# A nanobody against a TetR-like protein

The target is a TetR-like C-terminal domain-containing protein from Bacillaceae.

Target sequence: MHLTSNAIKIFAHVEKHSKFYALIVKSKVLNSFQSEICTTLKTLALEDLIAKRTDLTVDPHLLASFYSYAIYGIILEWINGGFKHSSIFMAEQLLEIIKMKRGNL

Starting nanobody, numbered sequentially along the chain: QVQLQESGGGLVQPGGSLRLSCAASGSTISGMTVGWYRQAPGKQREPVAISLISGATDYAEPVKGRFTISRDNAQNKVYLQMNSLKPEDTAVYYCWLGNLALLPDSWGQGTQVTVSS

All structures and binding effects here are computed, and would need experiments to confirm them.

## CDR3 and its neighbours

I'm tempted to drop the candidate with I53T, W96S and L103I. Would that mean missing a better binder?

Prediction: No, drop it; binding declines. In the starting design, binder Ile53 meets target Glu36, Trp96 rests against target His17 and Phe20, and Leu103 has no lasting partner. The candidate cannot be placed reliably, though losing the large tryptophan ring is a plausible cost. The parent sequence, meaning the best design so far, remains the starting one.

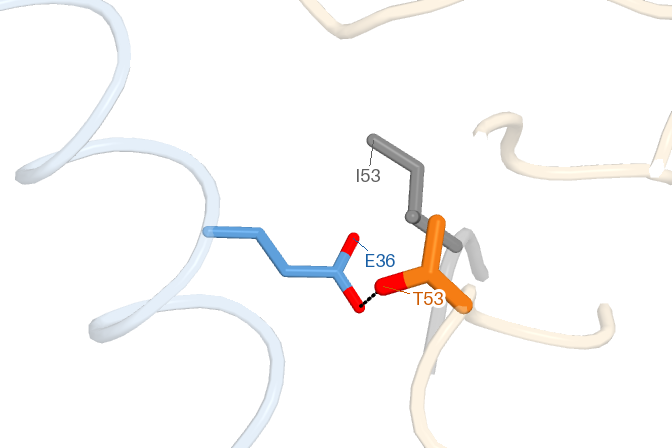
I53T near target Glu36, with the old side chain gray, the new one orange and target residues blue. Here and below, any dashes link polar atoms that lie close in one sampled model; a bond that most other predictions lack is treated as absent in the text.

Is binding predicted to be worse or better with W96H, L100I and L103F?

Prediction: Neither; about the same. Binder His96 keeps target His17 but loses Phe20. Ile100 retains target Ile37 and trades Leu41 for His13 and Thr40, while Phe103 newly reaches target Lys9, Ile10 and His13. Gains and losses may cancel, and nothing is carried forward.

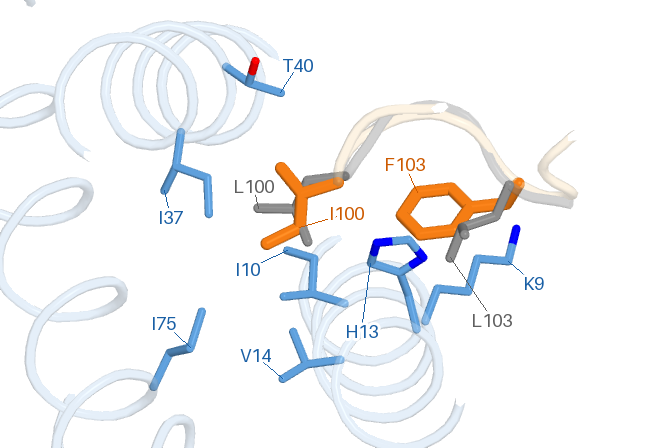
L100I and L103F with target Lys9, Ile10, His13, Ile37 and Thr40.

How would you rate S54A, L103T and D105E for affinity: positive, negative or null?

Prediction: Null, most likely. Binder position 54 hydrogen-bonds to target Glu36 through its backbone, which alanine can also do. Thr103 stays unengaged. The longer Glu105 keeps the hydrogen bond to target His17 and exchanges the one to His13 for a salt bridge with Lys16. The parent sequence stays.

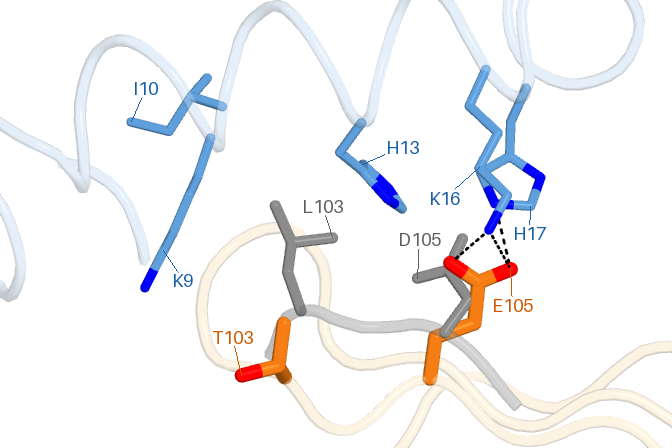
D105E and L103T with target His13, Lys16 and His17.

For T33S, D58I and L100I, in which direction does modelled binding move?

Prediction: No real directional change. Binder position 33 is marginal as either residue, and Ile100 repeats its earlier contacts. Ile58 gives up the aspartate's hydrogen bonds to target Ser27 and the Lys28 backbone, lying instead against Leu23, Ile24 and Val29. Hydrophobic contact may compensate for the polar bonds. We keep the parent sequence.

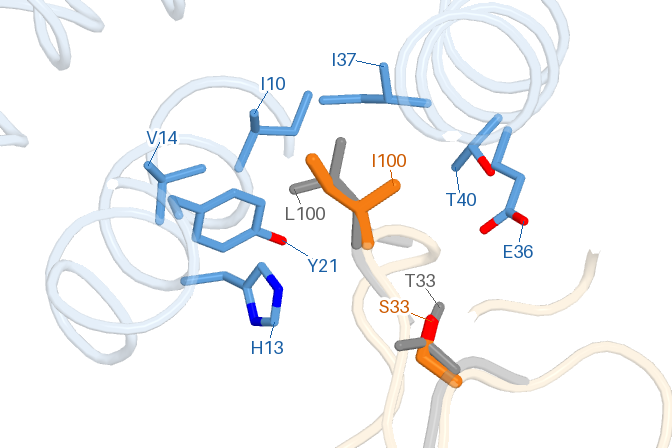
L100I and T33S with target His13, Glu36, Ile37 and Thr40.

## CDR2 and the target surface around Val29

Would you keep or drop a candidate carrying L52K, S54N and D105Y?

Prediction: Drop it; binding suffers badly. No dependable binding position emerges. Binder Leu52 normally sits against target Val29, Ser32 and Phe33, a largely nonpolar patch that probably suits lysine poorly. Tyrosine also removes the carboxylate that bonds to target His13 and His17, and Asn54 alters a residue beside target Glu36, so the blame cannot be assigned.

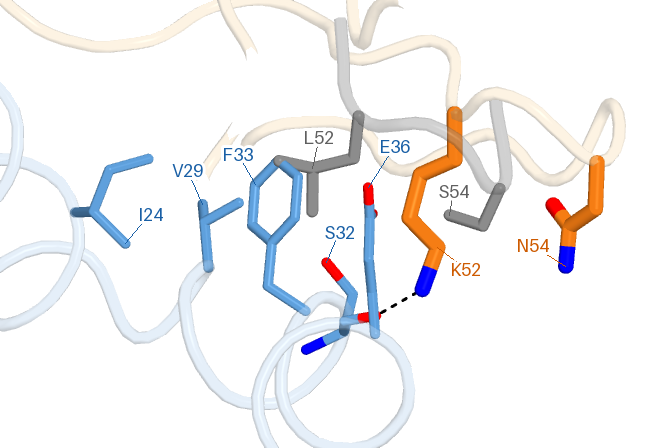
L52K and S54N with target Val29, Ser32, Phe33 and Glu36.

Suppose I discard I50T, L52A and D58Y. Am I missing a better binder?

Prediction: No; binding declines steeply, and the modelled complex is uncertain. Binder Ile50 covers target Phe20 and Ile24, with Leu52 covering the neighbouring patch. Shrinking both probably leaves hydrophobic surface unfilled, while tyrosine adds bulk where Asp58 bonded to target Ser27.

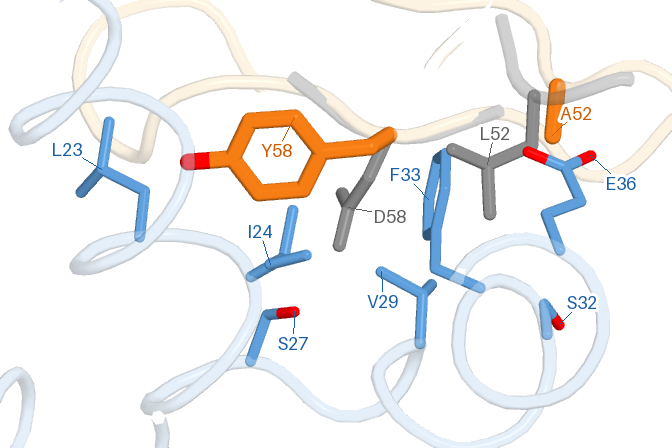
D58Y and L52A with target Leu23, Ser27, Val29 and Phe33.

Do L52V, D58H and D105N make predicted binding worse or better?

Prediction: Much worse, so the parent sequence stays. The new contacts cannot be trusted. Valine is hydrophobic but may be too short to span target Val29 and Phe33. The other substitutions remove the binder's negative charges beside target Ser27 and His17, which could matter as much.

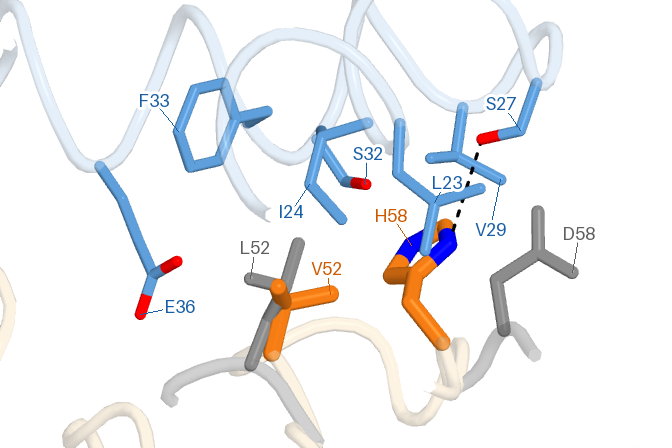
D58H and L52V with target Ser27, Val29, Ser32 and Phe33.

Are L52R, D58T and L100M together positive, negative or null for affinity?

Prediction: Negative, most likely, and we leave them behind. The binder finds no convincing placement. Arginine brings charge to the target's Val29 patch, threonine shortens the reach toward target Ser27, and flexible methionine replaces the leucine against target Ile37 and Leu41. Any of these could contribute.

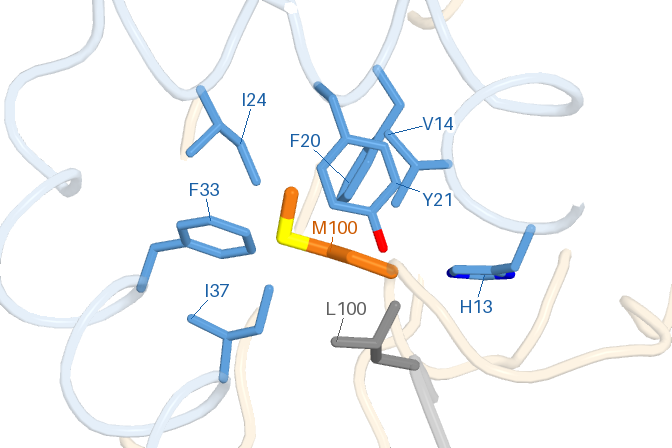
L100M, laid onto the parent's pose, with target Phe20, Tyr21, Phe33 and Ile37.

Which way does computed binding go with L52R, S54D and N99A?

Prediction: Downward; binding deteriorates, and the candidate is set aside. Its position on the target is unresolved. Binder Asn99 only grazes target His13 and Thr40, so suspicion falls more on the repeated loss of Leu52, or on placing an aspartate near the like-charged target Glu36.

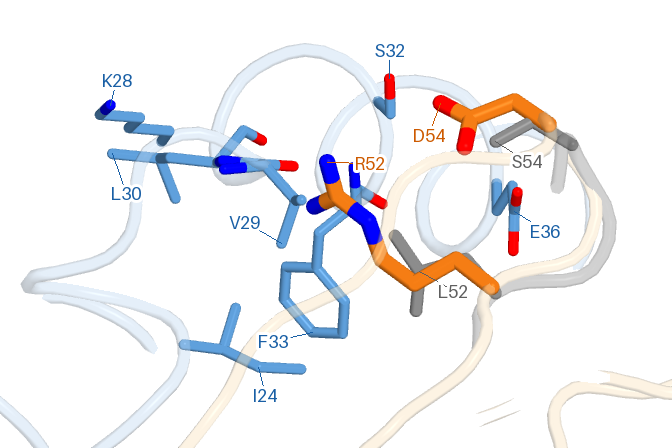
L52R and S54D, laid onto the parent's pose, with target Val29, Ser32, Phe33 and Glu36.

## CDR3, CDR1 and the target helices

Would you keep D58E, A101L and L103F, or drop them?

Prediction: Keep them; binding improves. Where binder Ala101 met only target Thr40, leucine also reaches Ile10, Tyr21, Ile37 and Leu41, and its backbone hydrogen-bonds to Tyr21. Phe103 turns an idle position into contact with target His13, His17 and Phe20. Glu58 lies along target Leu23, Ser27 and Val29 without the aspartate's hydrogen bonds.

Broader hydrophobic coverage is a plausible cause, although no substitution is isolated and L103F also appeared in a neutral candidate. This becomes the parent sequence.

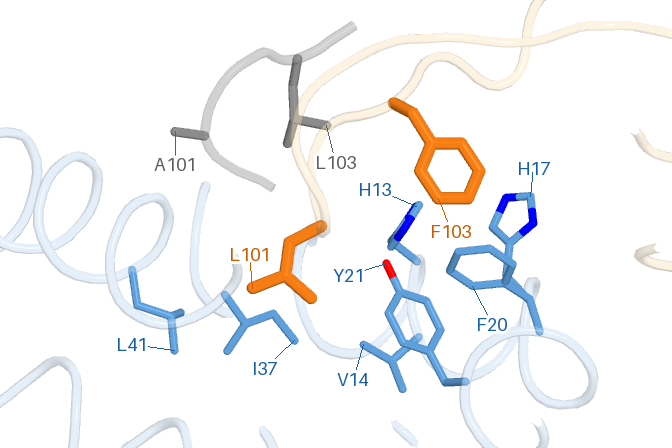
A101L and L103F, with the old binder laid onto the new pose, beside target His13, Phe20, Tyr21, Ile37 and Leu41.

If I leave G31I and N99D off the panel, do I lose a better binder?

Prediction: No, leave them off; binding declines. Binder position 31 has no regular target partner before or after, and position 99 merely brushes target Thr40 either way. The contacts do not explain this loss.

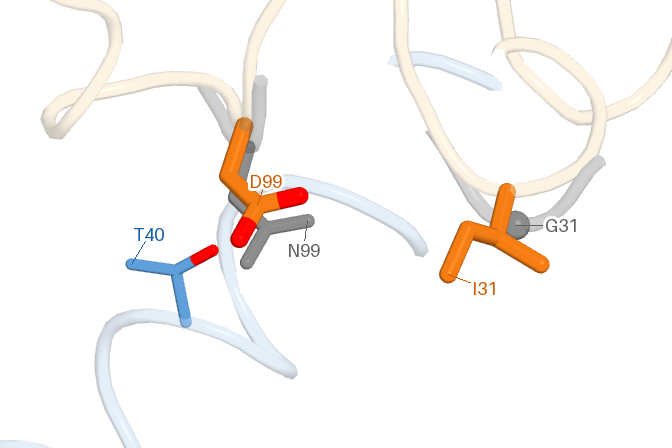
N99D and G31I with target Thr40.

With I50Y, L101D and F103I, should we expect worse or better binding?

Prediction: Far worse, with no reliable arrangement of the complex. Aspartate puts a charge where binder Leu101 sat among target Ile10, Ile37 and Leu41, and burying charge is usually costly. Ile103 loses the ring against target His17 and Phe20, while Tyr50 may crowd target Phe20, Leu23 and Ile24. The parent sequence stays.

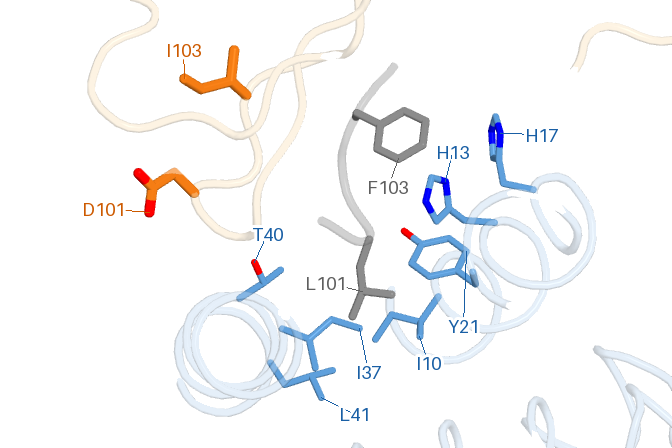
L101D and F103I, laid onto the parent's pose, with target Ile10, His17, Tyr21, Ile37 and Leu41.

What rating do L100S and D105Y get for affinity: positive, negative or null?

Prediction: Strongly negative, most likely, so neither is retained. In the parent sequence, binder Leu100 contacts target Phe20, Phe33, Glu36 and Ile37, while Asp105 forms a salt bridge with target Lys16 and a hydrogen bond to His17. Serine offers little hydrophobic surface and tyrosine no charge, which may be why no clear binding position is found.

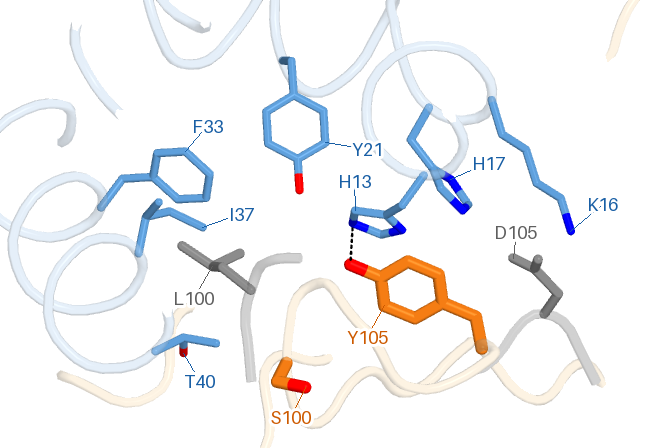
L100S and D105Y with target Lys16, His17, Phe33 and Ile37.

In which direction do T33I, E58M and L101G move predicted binding?

Prediction: No appreciable change. Binder Gly101 gives up the leucine's broad contact and only skims target Lys9 and His13. Meanwhile, Ile33 trades a hydrogen bond to target Glu36 for contact with Phe20 and Phe33, and Met58 adds target Ile24. These gains may offset the loss, or Leu101 may matter less than its contacts suggest. None is adopted.

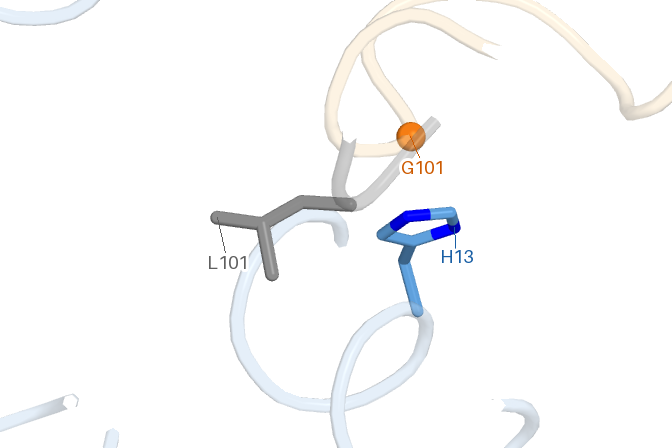
L101G, with the old binder laid onto the new pose, near target His13.

Keep or drop: what would you do with G98F, L101S and L102G?

Prediction: Keep it; binding improves. Binder position 98, previously uninvolved, now sets an aromatic ring against target His13, Phe20, Tyr21 and Phe33. Ser101 withdraws to a faint contact with target Leu44, and Gly102 lets go of target Thr40.

The binder also shifts, bringing Leu100 to target Ile10. Phe98 appears to take over as a hydrophobic anchor, perhaps helped by smaller neighbours that let the loop rearrange. All three substitutions enter the parent sequence.

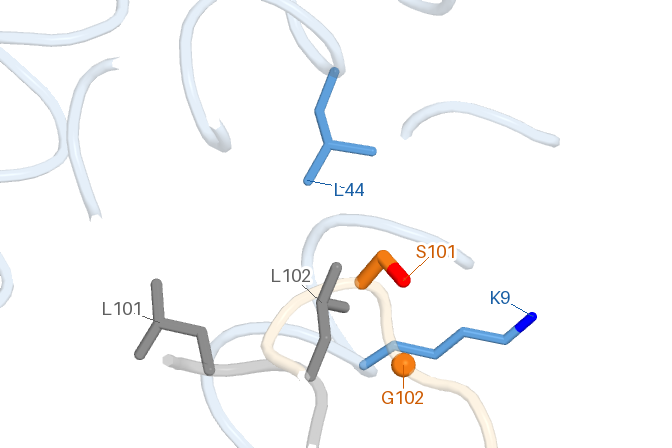
L101S and L102G, with the old binder laid onto the new pose, near target Lys9 and Leu44.

I'm tempted to skip N99H, L100P and G102T. Would a better binder slip past?

Prediction: No, skip it; binding falls sharply. Binder position 99 loses its backbone hydrogen bond to target His13. Leu100 spanned target Ile10, His13, Ile37, Thr40 and Leu41, but proline keeps only Thr40. Thr102 adds no contact, and binder Phe98 loses target Phe20 and Tyr21. Adding proline and removing glycine both restrict the backbone, which may distort the loop.

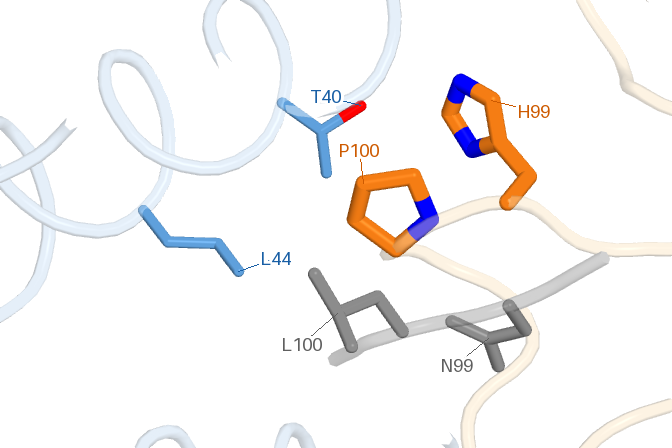
L100P and N99H, with the old binder laid onto the new pose, near target Thr40 and Leu44.

Is modelled binding worse or better with T33I and P104S?

Prediction: Better. Binder Ile33 surrenders the threonine's hydrogen bonds to target Glu36, keeps Phe20 and adds Phe33, a suitably nonpolar setting. The backbones of binder Ile53 and Ser54 now bond to Glu36, although Ile50 loses target Leu23 and Ile24. Ser104 only grazes target His13, but replacing proline may relax the loop. T33I was earlier part of a neutral candidate, so context may matter. Both join the parent sequence.

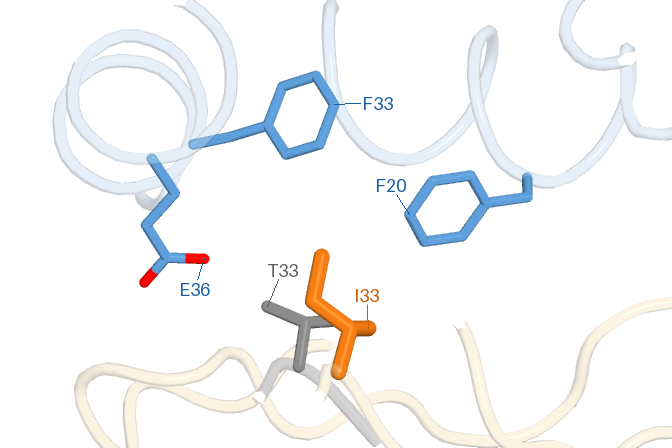
T33I with target Phe20, Phe33 and Glu36.

## CDR2 beside target Phe33 and Glu36

Would you call L52H and A56V positive, negative or null for affinity?

Prediction: Strongly negative, most likely. Binder Val56 meets target Val29 just as alanine did. His52 keeps Val29 and gains Ile24, but leaves target Ser32 and Phe33, and the backbone bonds from binder Ile53 and Ser54 to target Glu36 vanish. Leucine may therefore help position this whole loop. The parent sequence stays.

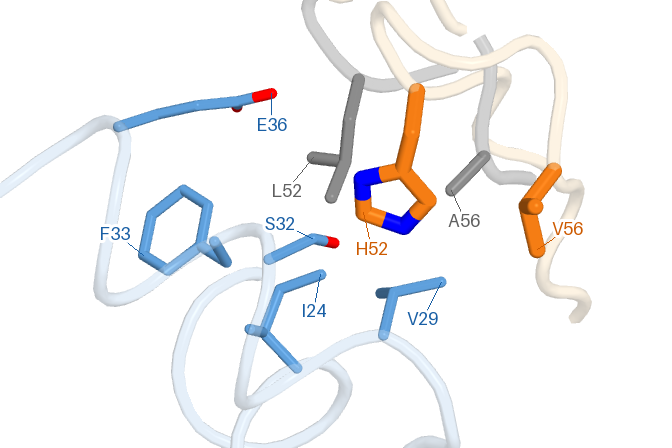
L52H and A56V with target Ile24, Val29, Ser32, Phe33 and Glu36.

For L52Q, Y59F and S101N, which way does computed binding shift?

Prediction: Downward, by a wide margin. Binder positions 59 and 101 remain peripheral, near target Leu23 and Thr40 respectively. Gln52 abandons the leucine's patch, touching target Ile24 and hydrogen-bonding to Ser27, and the same backbone bonds to target Glu36 disappear. The new polar bond seems a poor replacement for the leucine's fit, and the candidate is dropped.

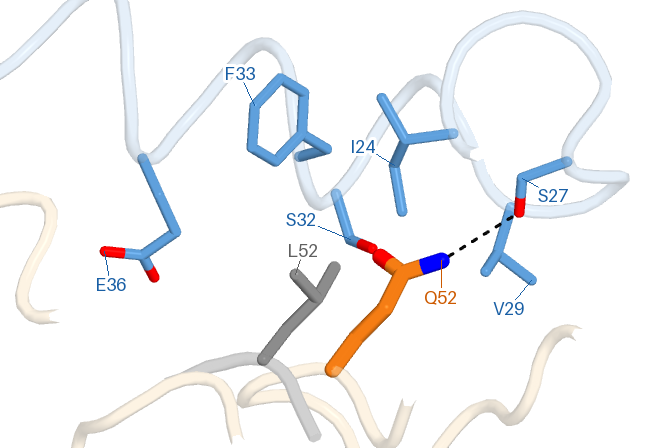
L52Q with target Ile24, Ser27, Val29, Phe33 and Glu36.

## The whole interface

The best design carries T33I, D58E, G98F, A101S, L102G, L103F and P104S. It is predicted to bind far better than the starting nanobody, with a confidently modelled interface.

Final sequence: QVQLQESGGGLVQPGGSLRLSCAASGSTISGMIVGWYRQAPGKQREPVAISLISGATEYAEPVKGRFTISRDNAQNKVYLQMNSLKPEDTAVYYCWLFNLSGFSDSWGQGTQVTVSS

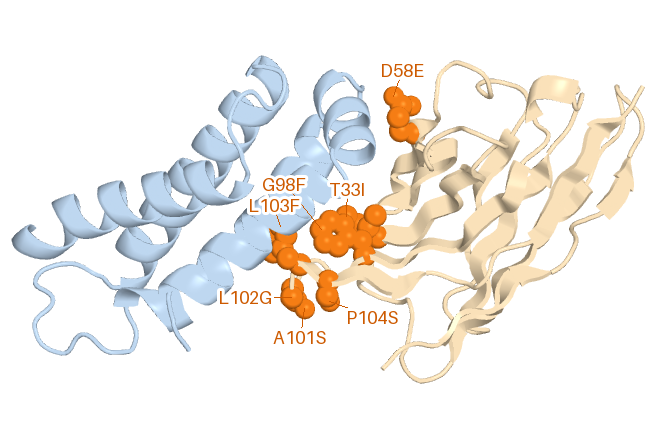
The final complex, with the target pale blue, the binder pale orange and side chains that differ from the start as orange spheres.

What does this target want from a binder? The predictions favor hydrophobic coverage centred on target Phe20, supplied by binder Ile33, Ile50, Trp96 and Phe98. Binder Phe103 extends it across target Ile10, His13, Ile37, Thr40, Leu41 and Leu44, while Leu100 meets target Glu36 and Ile37. Small residues at binder positions 101 and 102 suit this arrangement, with the Gly102 backbone bonding to target Lys9.

In CDR2, the predictions favor leucine at binder position 52, against target Val29, Ser32 and Phe33. Every candidate replacing it fares worse, though always with other substitutions present. Beside it, the backbones of binder Ile53 and Ser54 hydrogen-bond to target Glu36. An acidic residue at binder position 105 suits target His17. Position 58 is more tolerant: glutamate forms a salt bridge with target Lys28, but isoleucine and methionine appear in neutral candidates.

The predicted losses argue against replacing binder Leu52, removing the charge at 105, using threonine or tyrosine at 50, or putting serine or proline at 100. Since the substitutions come in groups, each warning is an inference from the combinations tried.